# Antibody design against an iron-only hydrogenase system regulator

The binder covers a helical face and the neighbouring strands of the iron-only hydrogenase system regulator from Eubacteriales, a surface that mixes charged side chains with small nonpolar patches. The binder is an antibody Fv. Every structure and binding effect described here comes from prediction rather than measurement.

Target: MENSVGGVVIVVENREKLAPRVNAILTEYGDLIVGRVGLPYREKNKYVITIVVDGDPDQVGAMVAKLEALGEIQVKVALSGMCNN

Starting design: VH: EVQLVQSGAEVKKPGASVKVSCKASGYSSNIRFPHWVRQAPGQGLEWIGGINRVRDLTKYRQKFQGRVTMTADTSTSTVYMELSSLRSEDTAVYYCARAYPIGGDSEGRHLLYVWGQGTLVTVSS VL: DVQVTQSPSSLSASVGDRVTITCRSSQSLVDSDGFNLLSWYLHKPGKAPQLLIYEASMRASGVPDRFSGSGSGTDFTLTISSLQPEDFATYYCMQPGYGPYTFGQGTKVEIK

Folding the sequences together gives this model.
Amino acid sequence: MENSVGGVVIVVENREKLAPRVNAILTEYGDLIVGRVGLPYREKNKYVITIVVDGDPDQVGAMVAKLEALGEIQVKVALSGMCNN
Amino acid sequence: EVQLVQSGAEVKKPGASVKVSCKASGYSSNIRFPHWVRQAPGQGLEWIGGINRVRDLTKYRQKFQGRVTMTADTSTSTVYMELSSLRSEDTAVYYCARAYPIGGDSEGRHLLYVWGQGTLVTVSS
Amino acid sequence: DVQVTQSPSSLSASVGDRVTITCRSSQSLVDSDGFNLLSWYLHKPGKAPQLLIYEASMRASGVPDRFSGSGSGTDFTLTISSLQPEDFATYYCMQPGYGPYTFGQGTKVEIK
């Protein structure tokens, strides 16, 4: 139907505190996630997760909203068809 | 709410093949990461293999290599497992499971979070 | 292959009992992100297996509070704080992180 394919980059400032909460949200929306790469960037005390999503844009938006609500997390989204000129 | 509905029980003779189907129902119809697990009588659960349909990658447990083929039909939201050259020890309940990628490495690390009801395959002479 | 071994293989318990099941892995199940890749499943004959716990300690959606998971590295525990009639089942740990997915041999929890 109108599924979108794209990427979501999640930068976690306090990995020990927030990574379990991030993982719980990602698991809740597991049907959207078609790929995942995480990088614990220990020198900067950051955790960078990149996920590839394919699903309902409203559901992607709901997941992102929950992630942003955690605080101390930056989320950037790039979905196919969202970057028209 | 995602449910997986599997095909019915099968009785086979040694040397035959069986093809078990697993169909997603409800609003989420795409099984991107199907896995198959079996349980022989009196035994525990044993992973058979899984498909990453996004990357077109399939992995089988070594003992099944050469006898198992896992496929998917997007148009019917159905995935299949075919096991050939059946033996009596292949008598088991076969489960499909739906998964998604986990961990910091998307390669082959999946959480099996929804399972089908199981399909009994009996191999008897 | 990574082996995961459960203890005990079976136990008898009454409704209301605290039940503890252990799972030991032949190698560490910690991934590069620091998460313990161990899941727990509940299975009743004739039913689909049910995910209870993932990442050693996270309850799956809809799983009651009486179920909890703990442990890290190679040693993991599933605890049922107050056993209910619907909890009489076989429980499996499973690791999806290293080589072929492997299950523990199962722990059957029976009514006393």
């Amino acid at each position: 139907m109108e599924n979108s394919v794209g990427g979501v980059v999640i930068v976690v400032e306090n990995r020990e505190k927030l990574a379990p909460r991030v993982n719980a949200i990602l698991t809740e929306y597991g049907d959207l996630i078609v790929g995942r790469v995480g990088l614990p960037y220990r020198e900067k005390n950051k955790y960078v997760i990149t996920i590839v999503v394919d699903g309902d844009p409203d559901q992607v938006g709901a997941m992102v909203a929950k992630l942003e609500a955690l605080g101390e997390i930056q989320v950037k989204v790039a979905l196919s068809g969202m970057c028209n000129n | 709410e995602v449910q997986l509905v599997q095909s019915g029980a099968e009785v086979k003779k040694p040397g035959a093949s069986v093809k078990v189907s697993c169909k997603a129902s409800g609003y989420s119809s795409n099984i991107r990461f199907p896995h198959w697990v079996r349980q022989a009588p009196g035994q525990g659960l044993e992973w058979i293999g899984g498909i990453n349909r996004v990357r077109d990658l399939t992995k089988y447990r070594q003992k099944f290599q050469g006898r198992v083929t896992m496929t998917a039909d997007t148009s019917t939201s159905t995935v299949y497992m075919e096991l050939s050259s059946l033996r009596s020890e292949d008598t088991a309940v076969y489960y499909c499971a739906r998964a998604y990628p986990i961990g910091g490495d998307s390669e082959g690390r999946h959480l099996l979070y929804v399972w089908g009801q199981g399909t009994l395959v009996t191999v008897s002479s | 292959d990574v082996q995961v071994t459960q203890s005990p293989s079976s136990l008898s318990a009454s409704v209301g009992d605290r039940v503890t099941i252990t799972c030991r892995s032949s190698q560490s199940l910690v991934d590069s992100d620091g998460f313990n890749l161990l899941s727990w499943y509940l299975h009743k004959p004739g039913k689909a297996p049910q995910l209870l716990i993932y990442e050693a300690s996270m309850r799956a959606s809809g799983v009651p509070d009486r179920f909890s998971g703990s442990g890290s590295g190679t040693d993991f525990t599933l605890t049922i704080s107050s056993l209910q009639p619907e909890d009489f089942a076989t429980y499996y740990c499973m690791q999806p992180g290293y080589g072929p997915y492997t299950f523990g041999q199962g722990t059957k929890v029976e009514i006393k």

Numbering is sequential along each chain. Binder residues are marked heavy or light, and unmarked residues are the target's.

## The heavy loops and the strands

Round 1 changes heavy Arg32 to Ala, heavy Gly103 to Glu and heavy Gly104 to Lys. The arginine salt-bridges Asp54, rests against Val34 and hydrogen-bonds to the backbones of Asp31 and Asp54. Heavy Gly103 bonds to Arg36 through its backbone, and heavy Gly104 skims Arg36 to Gly38. Once these changes are in, predicted affinity is lower. No reliable pose emerges, so the cause is uncertain.

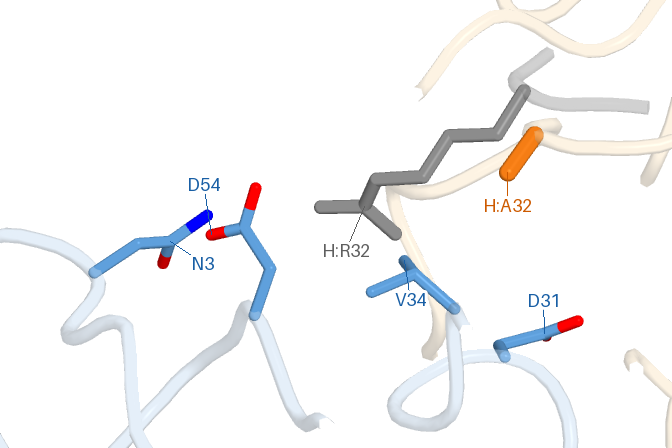
Heavy Arg32 to Ala near Asp31, Val34 and Asp54, with the old side chain gray, the new one orange and target residues blue. The close-ups each come from a single predicted structure, whose polar contacts are dashed; the discussion ignores those that don't recur across predictions.

Round 2 changes heavy Ile102 to Gln and heavy Gly104 to Ser, both grazing Arg36, and light Asp33 to Glu, where the aspartate bonds to Arg15 and Tyr47. I'd call this set a predicted winner, and it becomes the current lead. Light Glu33 lies against Gly38, and heavy Tyr100 shifts from Thr27 to Asp31. The changed heavy positions stay marginal, and no single change can take the credit.

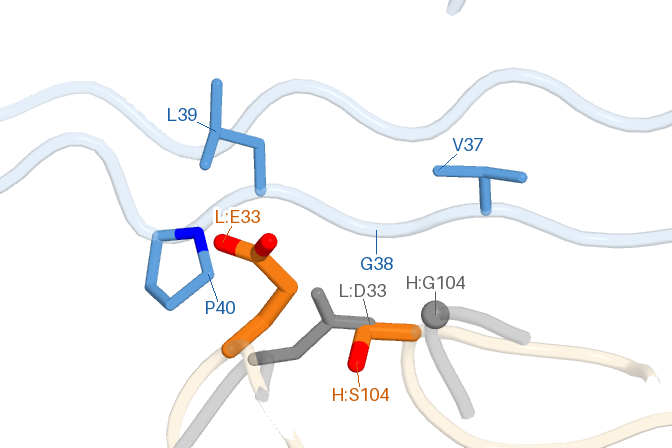
Light Asp33 to Glu and heavy Gly104 to Ser near Val37 and Gly38, with the old binder laid onto the new pose.

Round 3 changes heavy Pro101, which sits against Ile33 and Val34, to Asp. The model says the interface stays about as strong, so the lead is unchanged. The aspartate only brushes that patch, but gains elsewhere, including a hydrogen bond from heavy Gln102 to Thr27, may compensate.

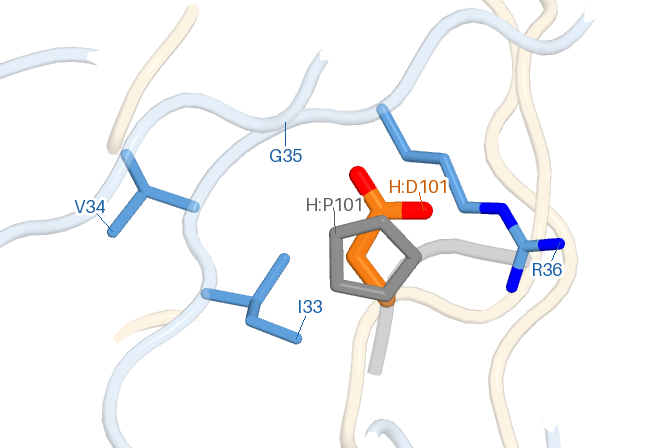
Heavy Pro101 to Asp beside Ile33, Val34 and Gly35.

## The rim of the interface

Round 4 changes light Met58, which touches Pro20, to Asp. With this change, affinity is expected to decrease. There is no dependable pose to inspect, but a short, charged side chain plausibly suits the nonpolar proline ring poorly.

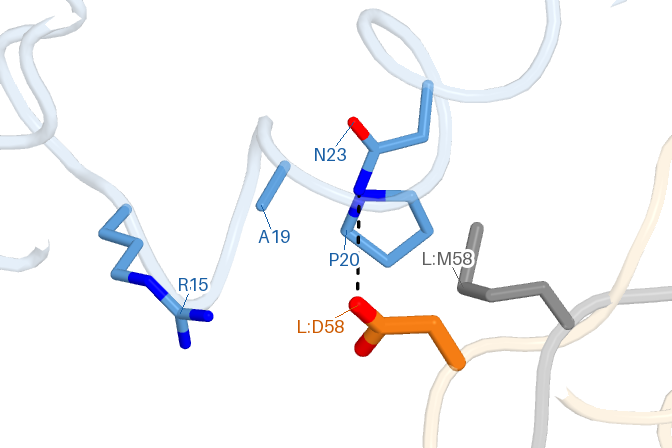
Light Met58 to Asp near Ala19, Pro20 and Asn23.

Round 5 changes heavy Arg55, which has no lasting target contact, to Tyr. Predicted engagement intensifies, and this becomes the current lead. The tyrosine makes no steady contact either, so the benefit may be indirect: heavy Ser104 now bonds to the Gly38 backbone, and the light chain gains contact with Ala19 and Tyr47.

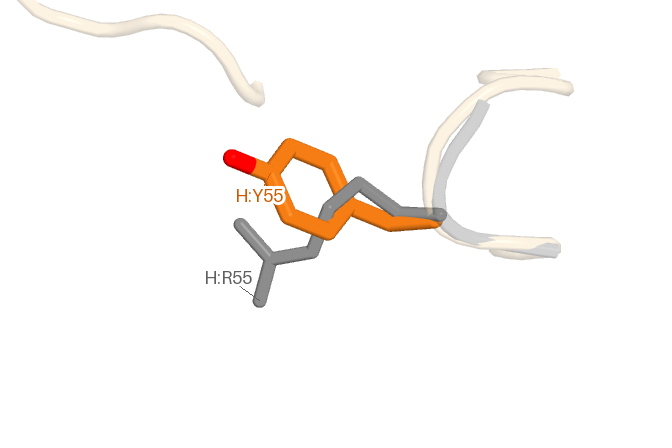
Heavy Arg55 to Tyr, with no target residue close enough to draw.

## Heavy CDR3 across helix and strand

Round 6 changes heavy Pro101, now touching Ile33, to Ile, and heavy Glu107, which has no steady partner, to Tyr. This binder is a stronger predicted hit and becomes the current lead. Heavy Ile101 spans Ile33, Val34 and Arg36, while the tyrosine stays free. A branched hydrocarbon covering nonpolar surface is a plausible reason, though its effect is not isolated.

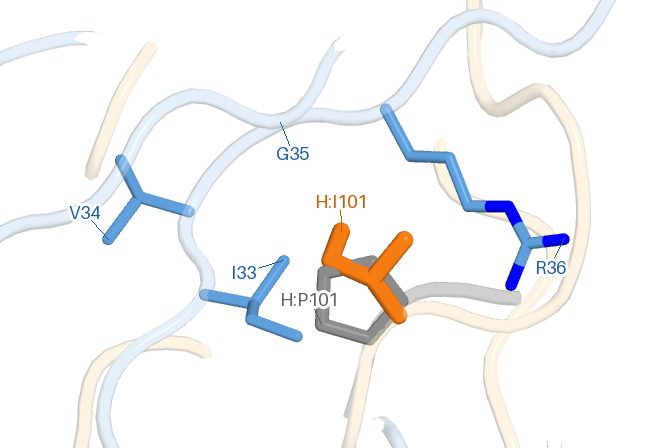
Heavy Pro101 to Ile beside Ile33, Val34 and Arg36.

Round 7 changes heavy Gly103 to Asp and heavy Asp105 to Tyr, both at the fringe of Arg36. With both in the sequence, predicted affinity is far lower. The tyrosine reaches Val37, but the new aspartate forms no salt bridge. Heavy Tyr100 leaves Asp31 and heavy Ser104 trades Gly38 for Arg36, suggesting an unfavorable shift of the loop.

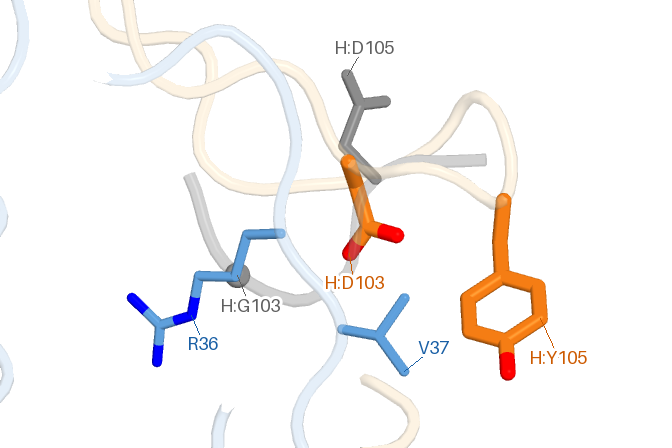
Heavy Asp105 to Tyr and heavy Gly103 to Asp near Arg36 and Val37, with the old binder laid onto the new pose.

Round 8 changes heavy Gly103 to Arg, heavy Tyr113 to Arg, light Ser32 to Thr and light Tyr54 to Phe. Both tyrosines lean on Thr27, while the glycine grazes Arg36 and the serine Pro40. I'd call the combination a predicted loser by a wide margin. It yields no trustworthy pose, and added bulk and positive charge near Arg36 is only one possible cause.

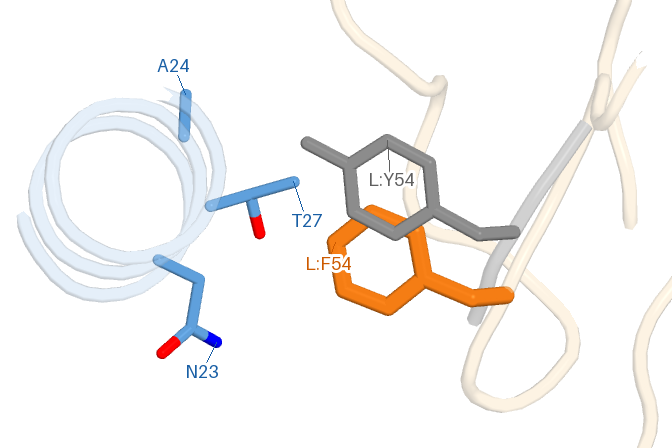
Light Tyr54 to Phe near Asn23, Ala24 and Thr27.

Round 9 changes heavy Ser28 to Asn, heavy Tyr100 to Ser and heavy Tyr107 to Leu. The serine touches Asp31, heavy Tyr100 covers Gly30 and bonds to Asp31, and heavy Tyr107 is free. The model says the interface weakens. Heavy Asn28 bonds to Asp31, but heavy Ser100 keeps only Gly30, so the lost reach of the ring may be responsible.

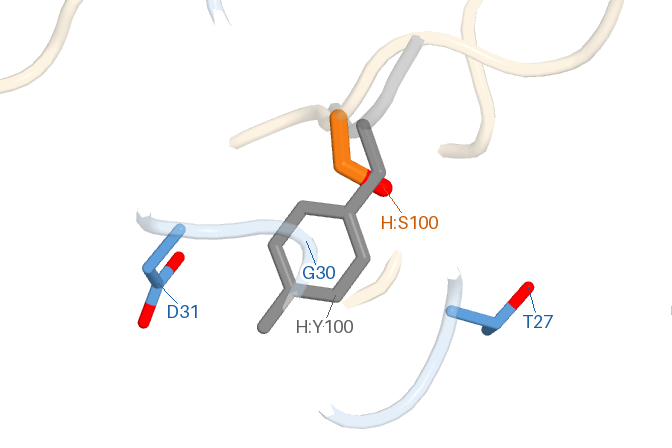
Heavy Tyr100 to Ser near Thr27, Gly30 and Asp31.

Round 10 changes heavy Ser104, which bonds to the Gly38 backbone, back to Gly. In that event, modelled affinity decreases. Glycine merely skims the strand, and heavy Tyr100 loses its bond to Asp31. The serine hydroxyl probably helps hold the loop in place.

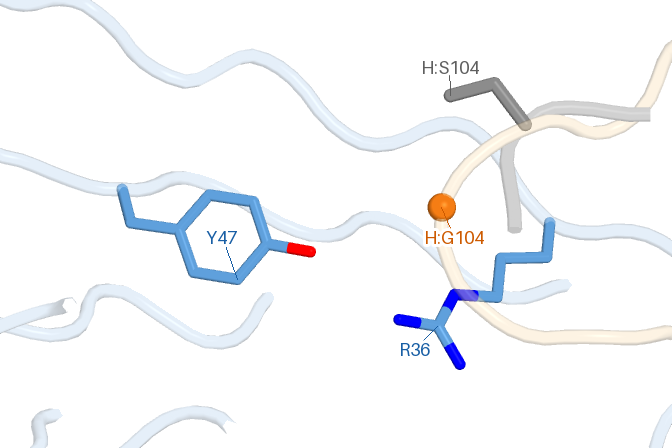
Heavy Ser104 to Gly near Arg36 and Tyr47, with the old binder laid onto the new pose.

## The helical face and the Val34 patch

Round 11 changes heavy Ser28 to Asn, heavy Pro34 to Met, heavy Tyr113 to Val and light Met58 to Leu. The serine touches Asp31, the tyrosine Thr27 and the methionine Pro20, while heavy Pro34 has no steady partner. Computed engagement intensifies, making this the current lead. Heavy Asn28 stays against Asp31, and heavy Tyr100 adds Thr27 as heavy Val113 withdraws. Light Leu58 only brushes the helix and heavy Met34 stays clear, so the contacts explain little of the gain.

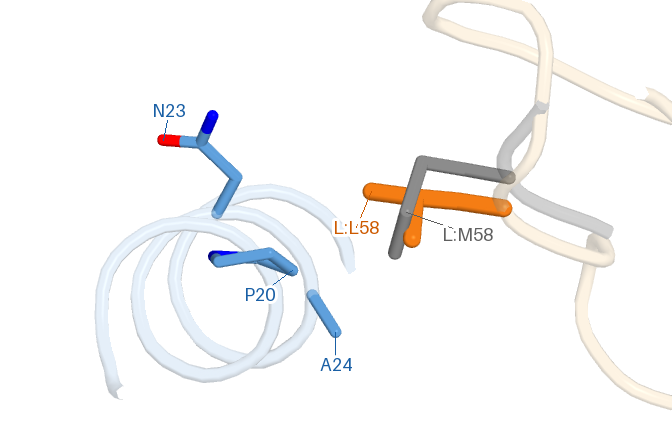
Light Met58 to Leu near Pro20, Asn23 and Ala24.

Round 12 changes heavy Phe33, which rests on Val34, to Leu, and the unengaged heavy Tyr107 to Pro. This binder is a weaker predicted hit than the current lead. Neither new residue holds a target contact. Leucine may be too short to reach Val34, though proline could also distort its loop.

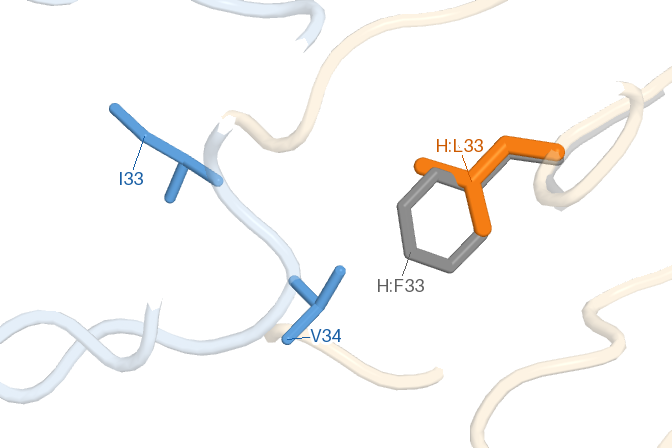
Heavy Phe33 to Leu near Ile33 and Val34.

Round 13 changes heavy Val54 to Phe, light Phe35 to Glu, light Tyr54 to Leu and light Glu55 to Ala. The valine touches Val34 and the tyrosine Thr27; the phenylalanine covers Ala19, Asn23 and Tyr47; the glutamate bonds to Asn23. Once these are in, predicted affinity is far lower. Heavy Phe54 and light Leu54 keep the old partners, and light Glu35 salt-bridges Arg15 and bonds to Asn23, but light Ala55 loses contact. The new polar links apparently fail to repay the losses, which include the bond from heavy Ser106 to the Arg36 backbone.

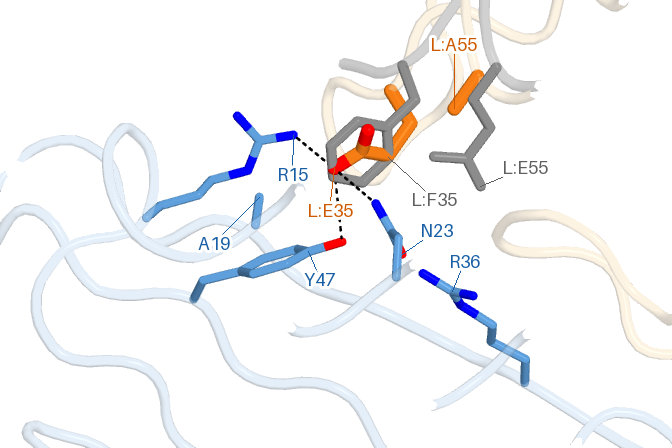
Light Phe35 to Glu and light Glu55 to Ala near Arg15, Ala19, Asn23 and Tyr47.

Round 14 changes heavy Phe33 to Leu, heavy Tyr100 to Asn and heavy Ser104 to Asp. The old residues engage Val34, the helix around Asp31 and the Gly38 backbone, respectively. I'd call this a major predicted loser. Heavy Asn100 bonds to the Thr27 backbone but gives up Asp31, the leucine misses Val34, and the aspartate loses the Gly38 bond. These losses probably add up.

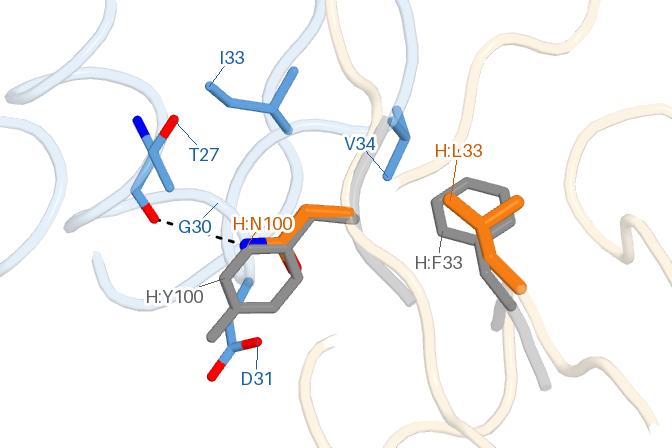
Heavy Tyr100 to Asn and heavy Phe33 to Leu near Thr27, Asp31 and Val34.

Round 15 changes only heavy Phe33, the ring against Val34, to Asn. With asparagine there, affinity is expected to decrease. Like leucine, it makes no lasting contact, supporting the inference that this position needs a large nonpolar ring to reach Val34.

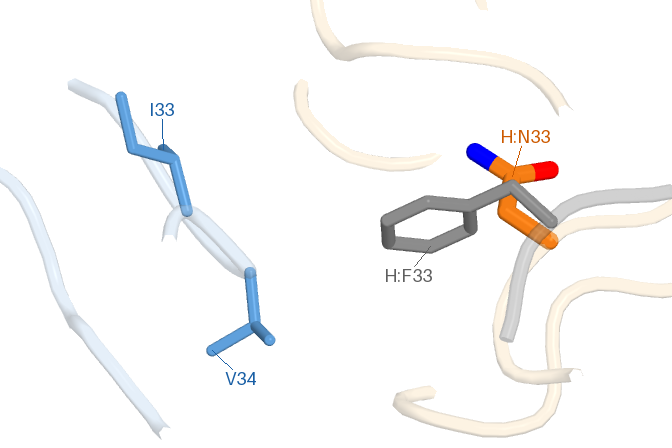
Heavy Phe33 to Asn near Ile33 and Val34.

## The acidic residues and the adjoining strand

Round 16 changes heavy Arg32 to Asp, heavy Ile101 to Asp, heavy Leu111 to Tyr and light Glu55 to Leu. The arginine pairs with Asp54, the isoleucine covers Val34 and Gly35, the leucine grazes Thr27, and the glutamate bonds to Asn23. The model says the interface weakens greatly. No reliable pose results, but repulsion between the new aspartates and the target's Asp31 and Asp54 is a reasonable suspicion.

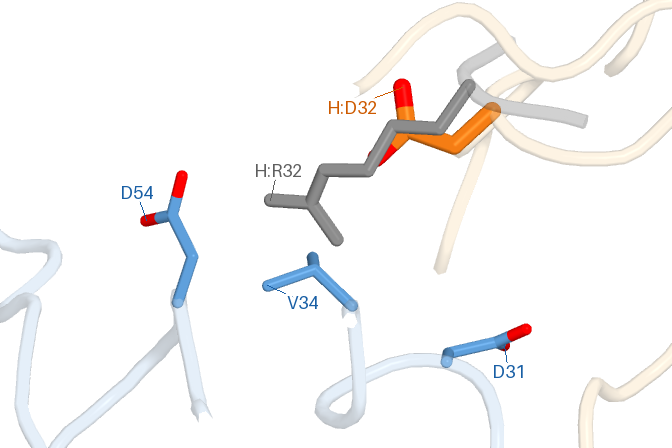
Heavy Arg32 to Asp near Asp31, Val34 and Asp54.

Round 17 changes heavy Asn30 to Arg, heavy Tyr100 to Asn, heavy Gly103 to Glu and heavy Ser104 to Leu. The asparagine skims Asp31 and the glycine Arg36, while the tyrosine bonds to Asp31 and the serine to Gly38. Predicted engagement wanes sharply. Heavy Arg30 salt-bridges Asp54, heavy Asn100 bonds to Thr27 and heavy Leu104 meets Val37, while heavy Glu103 stays marginal. Lost hydrogen bonds to Asp31, Gly38 and the Arg36 backbone may outweigh those gains.

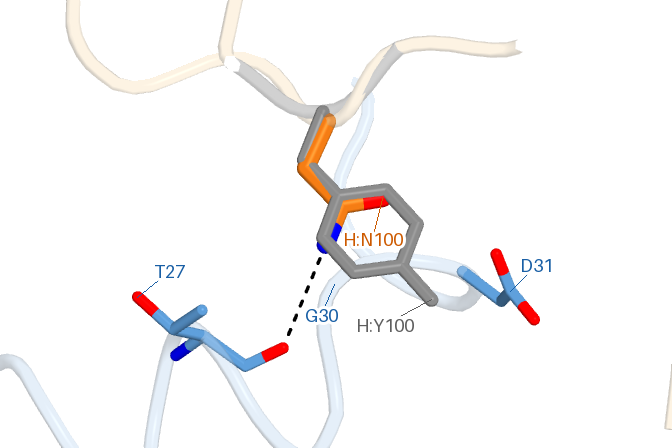
Heavy Tyr100 to Asn near Thr27, Gly30 and Asp31.

Round 18 changes heavy Ile101, lying over Val34 and Gly35, to Phe, and light Tyr54, against Thr27, to Met. This binder is a far weaker predicted hit than the current lead. Methionine keeps Thr27 and phenylalanine spreads from Ile33 to Arg36, yet heavy Ser106 loses its bond to the Arg36 backbone. The larger ring may displace the loop, although either change could be at fault.

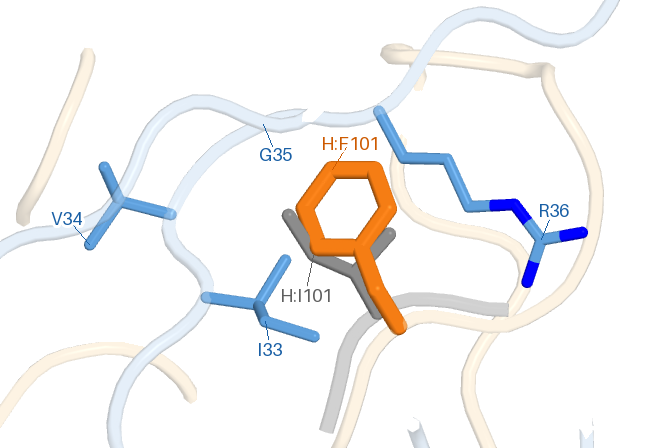
Heavy Ile101 to Phe beside Ile33, Val34, Gly35 and Arg36.

## The whole interface

The best design is the lead from round 11, predicted to bind far better than the start. It carries the changes from rounds 2, 5, 6 and 11.

Final design: VH: EVQLVQSGAEVKKPGASVKVSCKASGYNSNIRFMHWVRQAPGQGLEWIGGINRVYDLTKYRQKFQGRVTMTADTSTSTVYMELSSLRSEDTAVYYCARAYIQGSDSYGRHLLVVWGQGTLVTVSS VL: DVQVTQSPSSLSASVGDRVTITCRSSQSLVDSEGFNLLSWYLHKPGKAPQLLIYEASLRASGVPDRFSGSGSGTDFTLTISSLQPEDFATYYCMQPGYGPYTFGQGTKVEIK

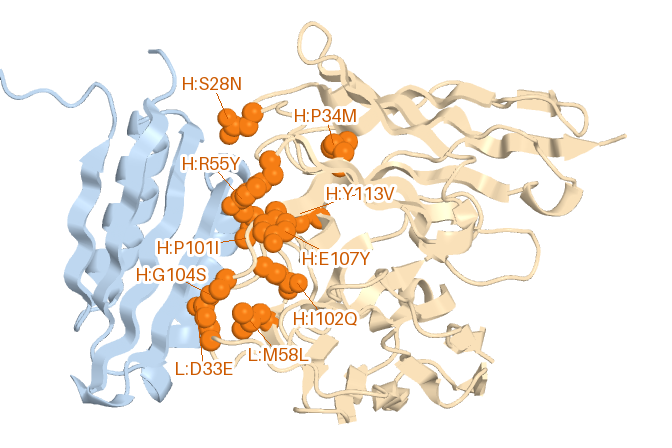
The final complex, with the target pale blue, the binder pale orange and side chains that differ from the start as orange spheres.

The predictions favor positive charge facing the target's acids, with heavy Arg32 at Asp54 and heavy Arg98 at Asp31. Around Val34 they favor nonpolar cover from an aromatic heavy Phe33 and the branched heavy Val54 and heavy Ile101. Along the strand, the small hydroxyl-bearing heavy Ser104 and heavy Ser106 bond to the backbones of Gly38 and Arg36, while light Glu33 pairs with the Arg36 side chain. On the helical face, the preferred design keeps rings at heavy Tyr100, light Phe35 and light Tyr54, with light Glu55 bonding to Asn23.

Single changes argue against aspartate at light 58, asparagine at heavy 33 and glycine at heavy 104. Combined changes argue, less firmly, against replacing heavy Arg32 or heavy Gly103, shrinking heavy Tyr100 or enlarging heavy Ile101. Every variant that loses the bond from heavy Ser106 to the Arg36 backbone is predicted to bind far worse, even with a new salt bridge, so the predictions favor preserving that fit along the strand.